# Design review: a minibinder against a Roseateles IPT/TIG domain-containing protein

Target, an IPT/TIG domain-containing protein from Roseateles: MPNTYYVQAQVDTPTGQIAVANYYIDKKCSQPATLPLSVALSAGACTIIQATDSTLTLVGAVFKTIGGVPVLTSNNFYPASQGSVSISMPTDDMVTKGVVLLFSDPLQVSALYPTSDPQITNET

Starting binder, a 94-residue minibinder: QFNFLKFLEDNYGKNEKFQEFKRWLEKYGYTKEIEEIGRMVFEDEKKYPGISKKMKIRVTLAILKADVYETGDKKMFKEYLKAVNDFLDAIDNQ

Folding the sequences together gives this model.
Amino acid sequence: MPNTYYVQAQVDTPTGQIAVANYYIDKKCSQPATLPLSVALSAGACTIIQATDSTLTLVGAVFKTIGGVPVLTSNNFYPASQGSVSISMPTDDMVTKGVVLLFSDPLQVSALYPTSDPQITNET
Amino acid sequence: QFNFLKFLEDNYGKNEKFQEFKRWLEKYGYTKEIEEIGRMVFEDEKKYPGISKKMKIRVTLAILKADVYETGDKKMFKEYLKAVNDFLDAIDNQ
């Protein structure tokens, strides 16, 4: 069970406003990840890294739910650094976080593209 | 505690596109939600430093965009996109 996942994202064609994301366990994006994304309980975080050939830039992540229940607190936002974001997960409790990834288009710097809510789960 | 709409009013209150966006928030009842999202994004500055205030505005608006897409109707979403794009264009040209 990896603690790091790789993401390729593109703008959703029907809306032109939302990102469609695909997740992988390898940096070459050749081995699809099983959804929901899982990390070891001991890991303390789930790391998501944009693919090296990505046309959209990963800007950050926000978790909006725990166990499907909305939670908006000061600890929900995780800005990306150099195409990587680390989303904190408890080490003493199993939870599922509903997450939104945020992408930008470097050719349209005013536009941000959120994903639909991918879930991240920590497991023994 | 950070107040996102007061921050925007203090910096952009004379901007016509901000006032149009603010009216949209009031019309559809998103004022409380954007305050919570904005507080989340701006208060994390002390834990997650390094992004500009303009980028934090964009992040806040993008998170709300996802919620409006999921919970609003197509008319509401289309109006949100126009109001936000007009506001962001206005502050980018300053």

The site combined hydrophobic strand residues of the target, including V62, F77 and L102, with loops around Q17, N76 and L112. The binder met it with helices 3, 4 and 5 and the loop before helix 4. All structures and outcomes here were computed by a model, and none was measured in an experiment. Each mutant was made from, and compared with, the baseline, meaning the best design up to that point.

## 1. Y69M

Binder Y69, on helix 4, lay against target T15 and I18. With methionine there, predicted affinity was about the same, and the baseline stood. M69 kept only the contact with I18, and binder I63 lost target L102, so neither lost contact appeared essential.

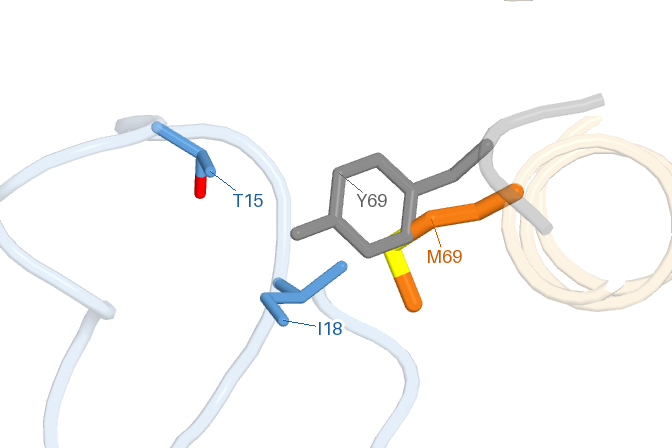
Y69M beside target T15 and I18, with the old side chain in gray, the new one in orange and target residues in blue. Dashes in these pictures mark polar contacts in a single prediction; a bond that most other predictions lack is treated as absent in the text.

## 2. F77Y

Binder F77, on helix 5, rested on target Q17 and was replaced with tyrosine. The mutant underperformed in silico and was dropped. The model could not place it reliably, so the contacts offered no explanation for the cost of an added hydroxyl.

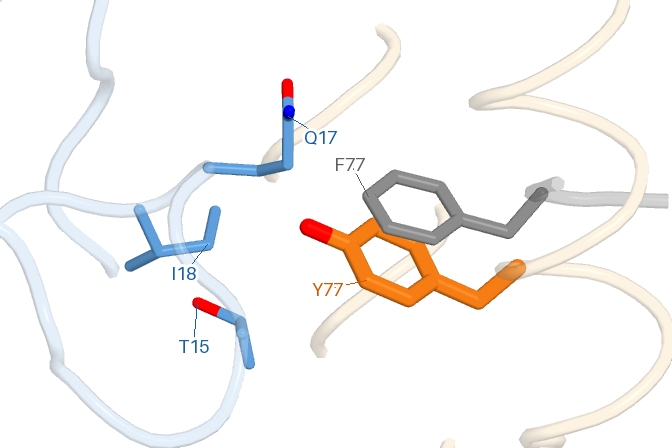
F77Y with target T15, Q17 and I18.

## 3. M40A and A66S

Binder M40, on helix 3, touched target V62, L72, T73 and N76, while A66, on helix 4, touched target P114. The double mutant was expected to be a stronger binder and became the baseline.

A40 only grazed target S74 through F77. S66 kept the P114 contact and hydrogen-bonded to the backbone of target T115. That bond may have offset the lost packing, but neither replacement was tested alone.

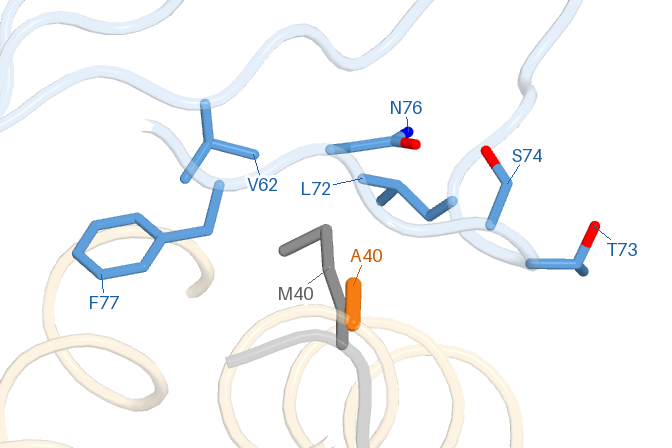
M40A with target V62, L72, T73, S74, N76 and F77.

## 4. E36W and K65Q

Binder E36, on helix 3, touched target L72. K65, on helix 4, hydrogen-bonded to the backbones of target Q17 and L112 and to the Q17 side chain, and lay against Q17 and P114. The predicted effect of replacing both was negative, and neither change was kept.

W36 spread across target P70, V71 and L72, but Q65 retained only the Q17 backbone bond and the P114 contact. The shorter, neutral glutamine probably bridged the two loops less well, although the tryptophan could also have been responsible.

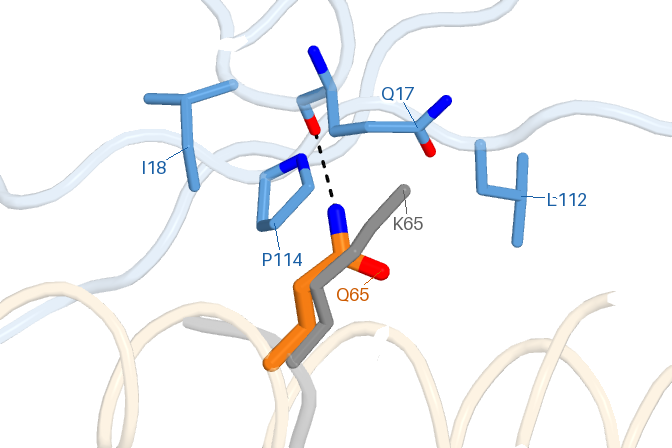
K65Q with target Q17, I18, L112 and P114.

## 5. E45A

Binder E45, on helix 3, had no consistent contact with the target. With alanine in its place, predicted affinity was far higher, and this mutant became the baseline.

A45 made no lasting contact either, but neighboring binder D44 gained a hydrogen bond to the backbone of target N75 and packing against target F77. Alanine favors helices and removed a negative charge beside D44, either of which may have helped that residue settle onto the target.

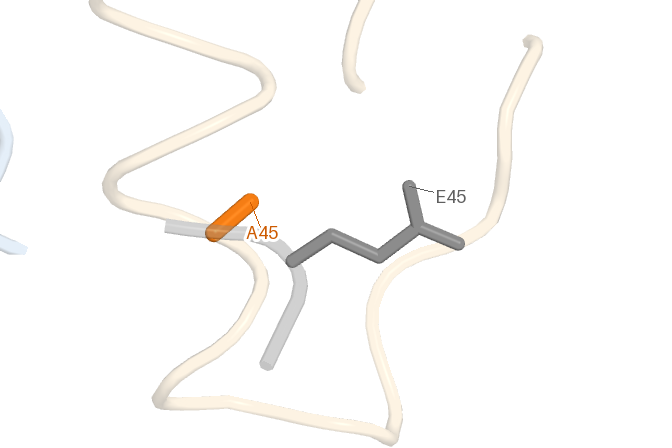
E45A, with no target residue close enough to be drawn.

## 6. I51L and A62L

Binder I51, in the loop, touched target P79, and A62, on helix 4, touched target L112. With leucine at both positions, the design was far less likely to bind, by the model, and was set aside. No dependable pose emerged. Crowding at position 62 was plausible, given leucine's extra bulk, but the two effects could not be separated.

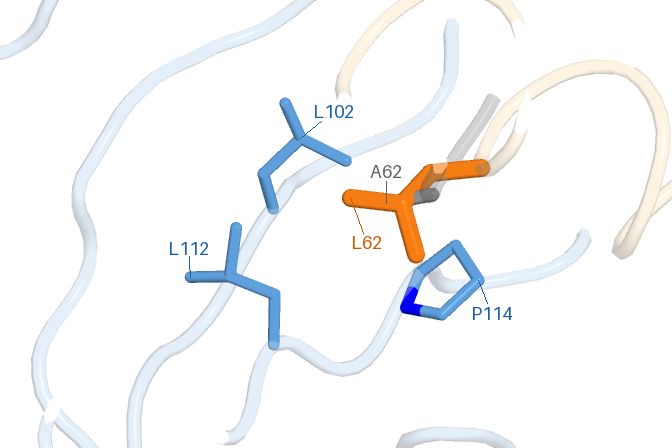
A62L with target L102, L112 and P114.

## 7. V59A

Binder V59, on helix 4, sat against target F77 and L102. Trimming it to alanine had a roughly neutral predicted effect, and valine stayed. A59 only brushed those residues and target L112, while binder I63 picked up L102, perhaps compensating for the smaller side chain.

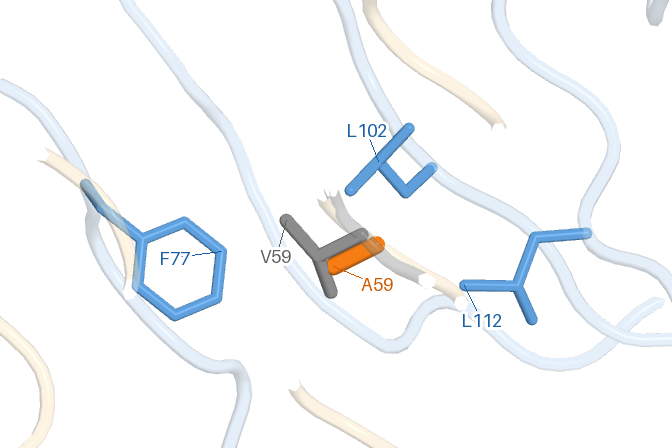
V59A with target F77, L102 and L112.

## 8. D44A and M55G

Binder D44, on helix 3, hydrogen-bonded to the backbone of target N75, N76 and F77, whereas M55, on helix 4, lightly touched target L112. The double mutant underperformed by a wide margin in silico and was discarded.

A44 still touched target S74 and F77 but formed none of those bonds, and G55 had no stable contact. Losing a carboxylate suited to backbone NH groups was a likely cause, though glycine may also have destabilized helix 4.

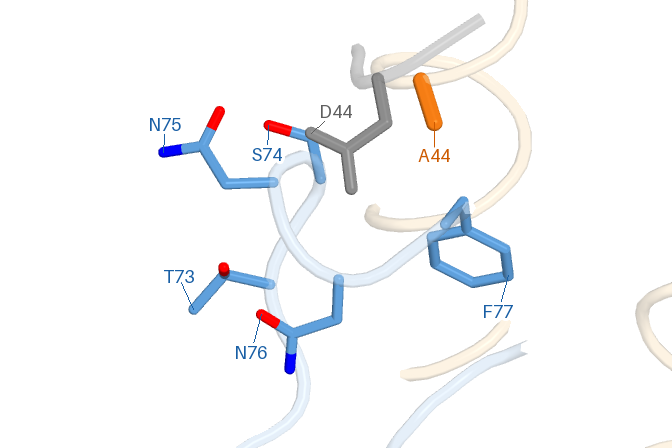
D44A with target T73, S74, N75, N76 and F77.

## 9. A40M and D89K

Neither binder A40, on helix 3, nor D89, on helix 5, was in regular contact with the target at this stage. Methionine and lysine at these positions together outperformed the baseline in silico, and both were carried forward.

M40 reached target V62, N76 and F77, K89 found no steady partner, and binder K65 stopped packing against target Q17. Renewed hydrophobic contact may have helped, as may the change in charge. Methionine had also been removed in a favorable pair in mutant 3, so its own contribution remained uncertain.

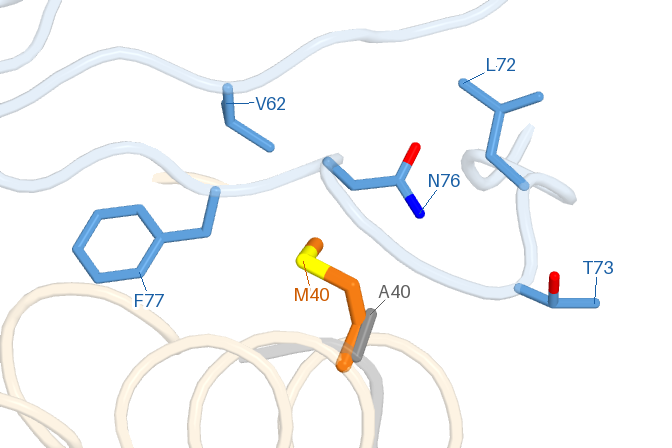
A40M with target V62, L72, T73, N76 and F77.

## 10. I63V

Binder I63, on helix 4, touched target V62. The valine mutant was about as likely to bind, by the model, and was not adopted. V63 preserved that contact, suggesting that either branched side chain sufficed. Contacts gained elsewhere, including a bond from binder S66 to the target T115 backbone, brought no evident benefit.

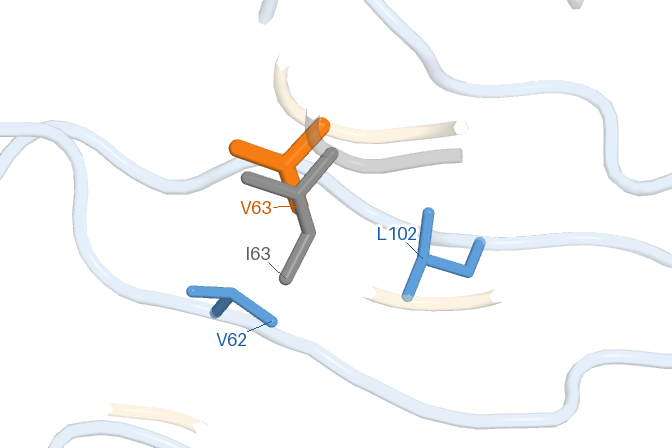
I63V with target V62 and L102.

## 11. I37V

Binder I37, on helix 3, had no persistent partner on the target. Shortening it to valine left predicted affinity essentially unchanged, and the baseline remained. V37 also lacked a steady contact, consistent with a minor role at the interface.

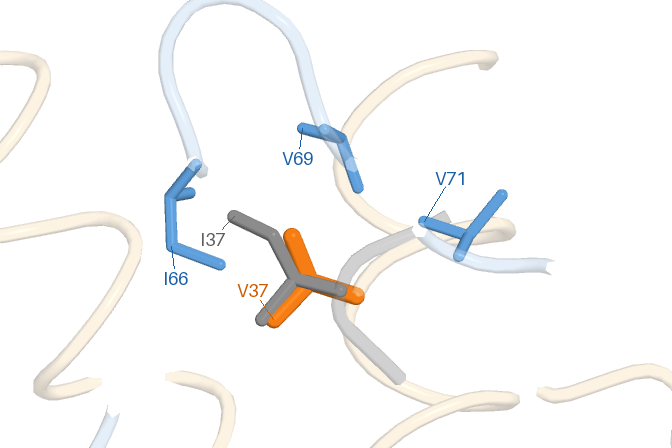
I37V with target I66, V69 and V71.

## 12. V59L

Binder V59, still against target F77 and L102, was replaced with leucine. This mutant was expected to be a much weaker binder and was rejected.

L59 touched target F77 and L112 but no longer L102. Binder V41 lost target F77 and binder R58 lost target L112, although K65 regained its packing on target Q17. Since alanine had been tolerated, the likely problem was extra bulk disturbing the surrounding fit.

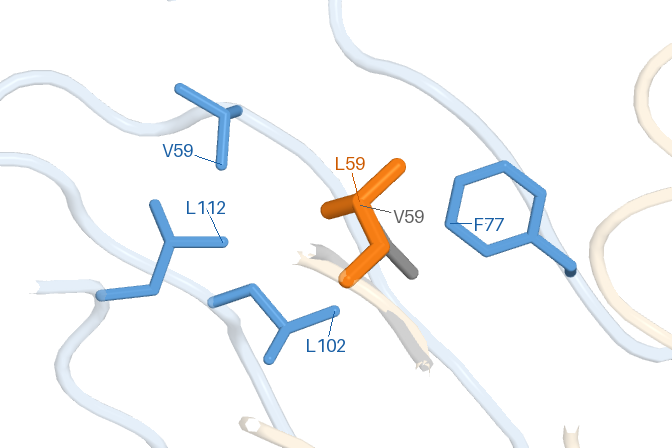
Binder V59L with target V59, F77, L102 and L112.

## 13. L81S

Binder L81, on helix 5, leaned on target Q17. The predicted effect of serine was positive, making this the new baseline.

S81 still touched Q17, and binder K65, S66 and F77 gained packing against target Q17, V100 and T15, respectively. A small polar residue may have suited the glutamine better and let nearby side chains move closer.

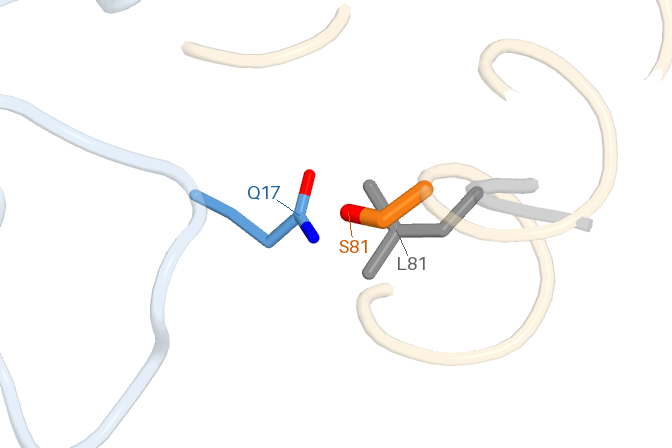
L81S with target Q17.

## 14. M40L and F77Y

Binder M40 contacted target V62, P70 and N76, and binder F77 covered target T15, Q17 and I18. With leucine and tyrosine in their places, predicted affinity was lower, so the baseline held.

L40 only skimmed target T73 and N76, Y77 kept just Q17, and binder E33 lost target G68. Packing thus thinned at both positions. F77Y had already been unfavorable alone, so the result did not establish a cost for M40L.

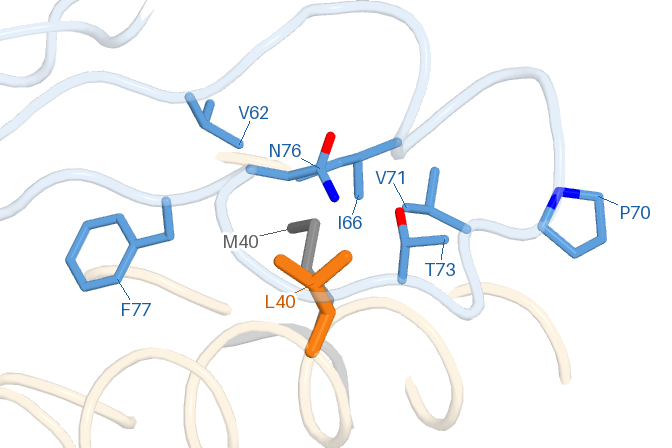
M40L with nearby target residues, including V62, P70, T73 and N76.

## 15. V59I

Isoleucine added one carbon to binder V59, which faced target F77 and L102. The mutant was less likely to bind, by the model, and valine was retained.

I59 kept both contacts and reached the target's own V59, but binder M40 and D44 lost packing against target P70 and N75, respectively. As with leucine, a larger side chain seemed to disturb helix 3.

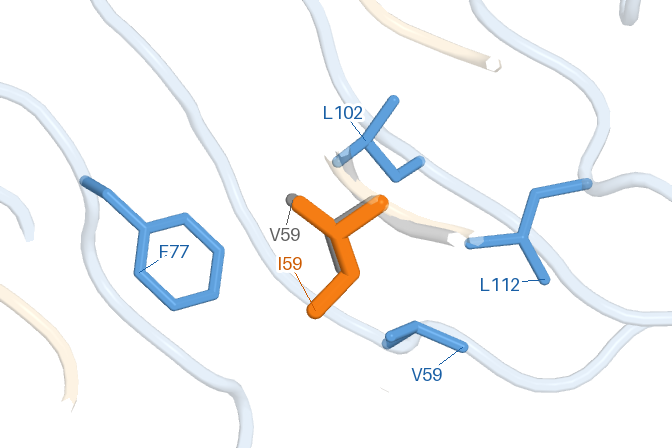
Binder V59I with target V59, F77, L102 and L112.

## 16. D67P

Binder D67, on helix 4, had formed a salt bridge with target K64 in the starting design but now only grazed target T65 and G68. Proline had a strongly negative predicted effect and was not kept.

P67 touched target I18 and S116, while binder E33 lost target G68 and M40 traded target P70 for F77. Proline lacks the backbone NH needed for helical hydrogen bonding, so it probably distorted helix 4 and shifted the pose.

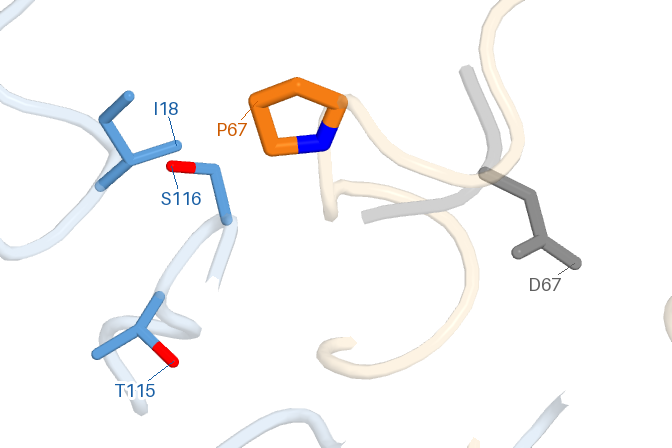
D67P with target I18, T115 and S116, shown with the old binder laid onto the new pose.

## The best design and what the target wants

Mutant 13 was the best overall, with far higher predicted affinity than the start. It carried E45A, A66S, L81S and D89K, with position 40 back at methionine.

Final sequence: QFNFLKFLEDNYGKNEKFQEFKRWLEKYGYTKEIEEIGRMVFEDAKKYPGISKKMKIRVTLAILKSDVYETGDKKMFKEYSKAVNDFLKAIDNQ

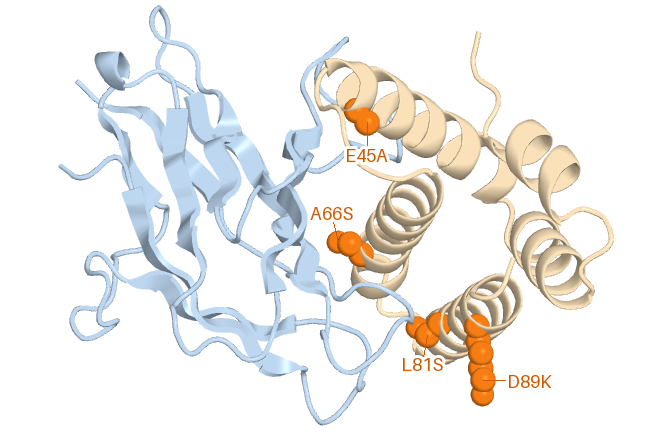
The final complex, with the target in pale blue, the binder in pale orange and side chains that differ from the start as orange spheres.

The predictions favored compact hydrophobic residues at the center of the interface, flanked by polar groups bonding to the target's backbone. Binder D44 held target N75 through F77, and the long K65 linked target Q17 and L112, although both were replaced only in double mutants. Between them, binder position 59 suited valine or alanine, and position 63 isoleucine or valine.

Elsewhere on the binder, the model preferred alanine at 45, and phenylalanine at 77 and serine at 81 beside target Q17, while 69 accepted tyrosine or methionine. Support for M40, A62, S66 and K89 came only from paired replacements. The predictions argued against anything larger than valine at 59, tyrosine at 77, proline within helix 4 and, more tentatively, giving up the hydrogen bonds at 44 or 65.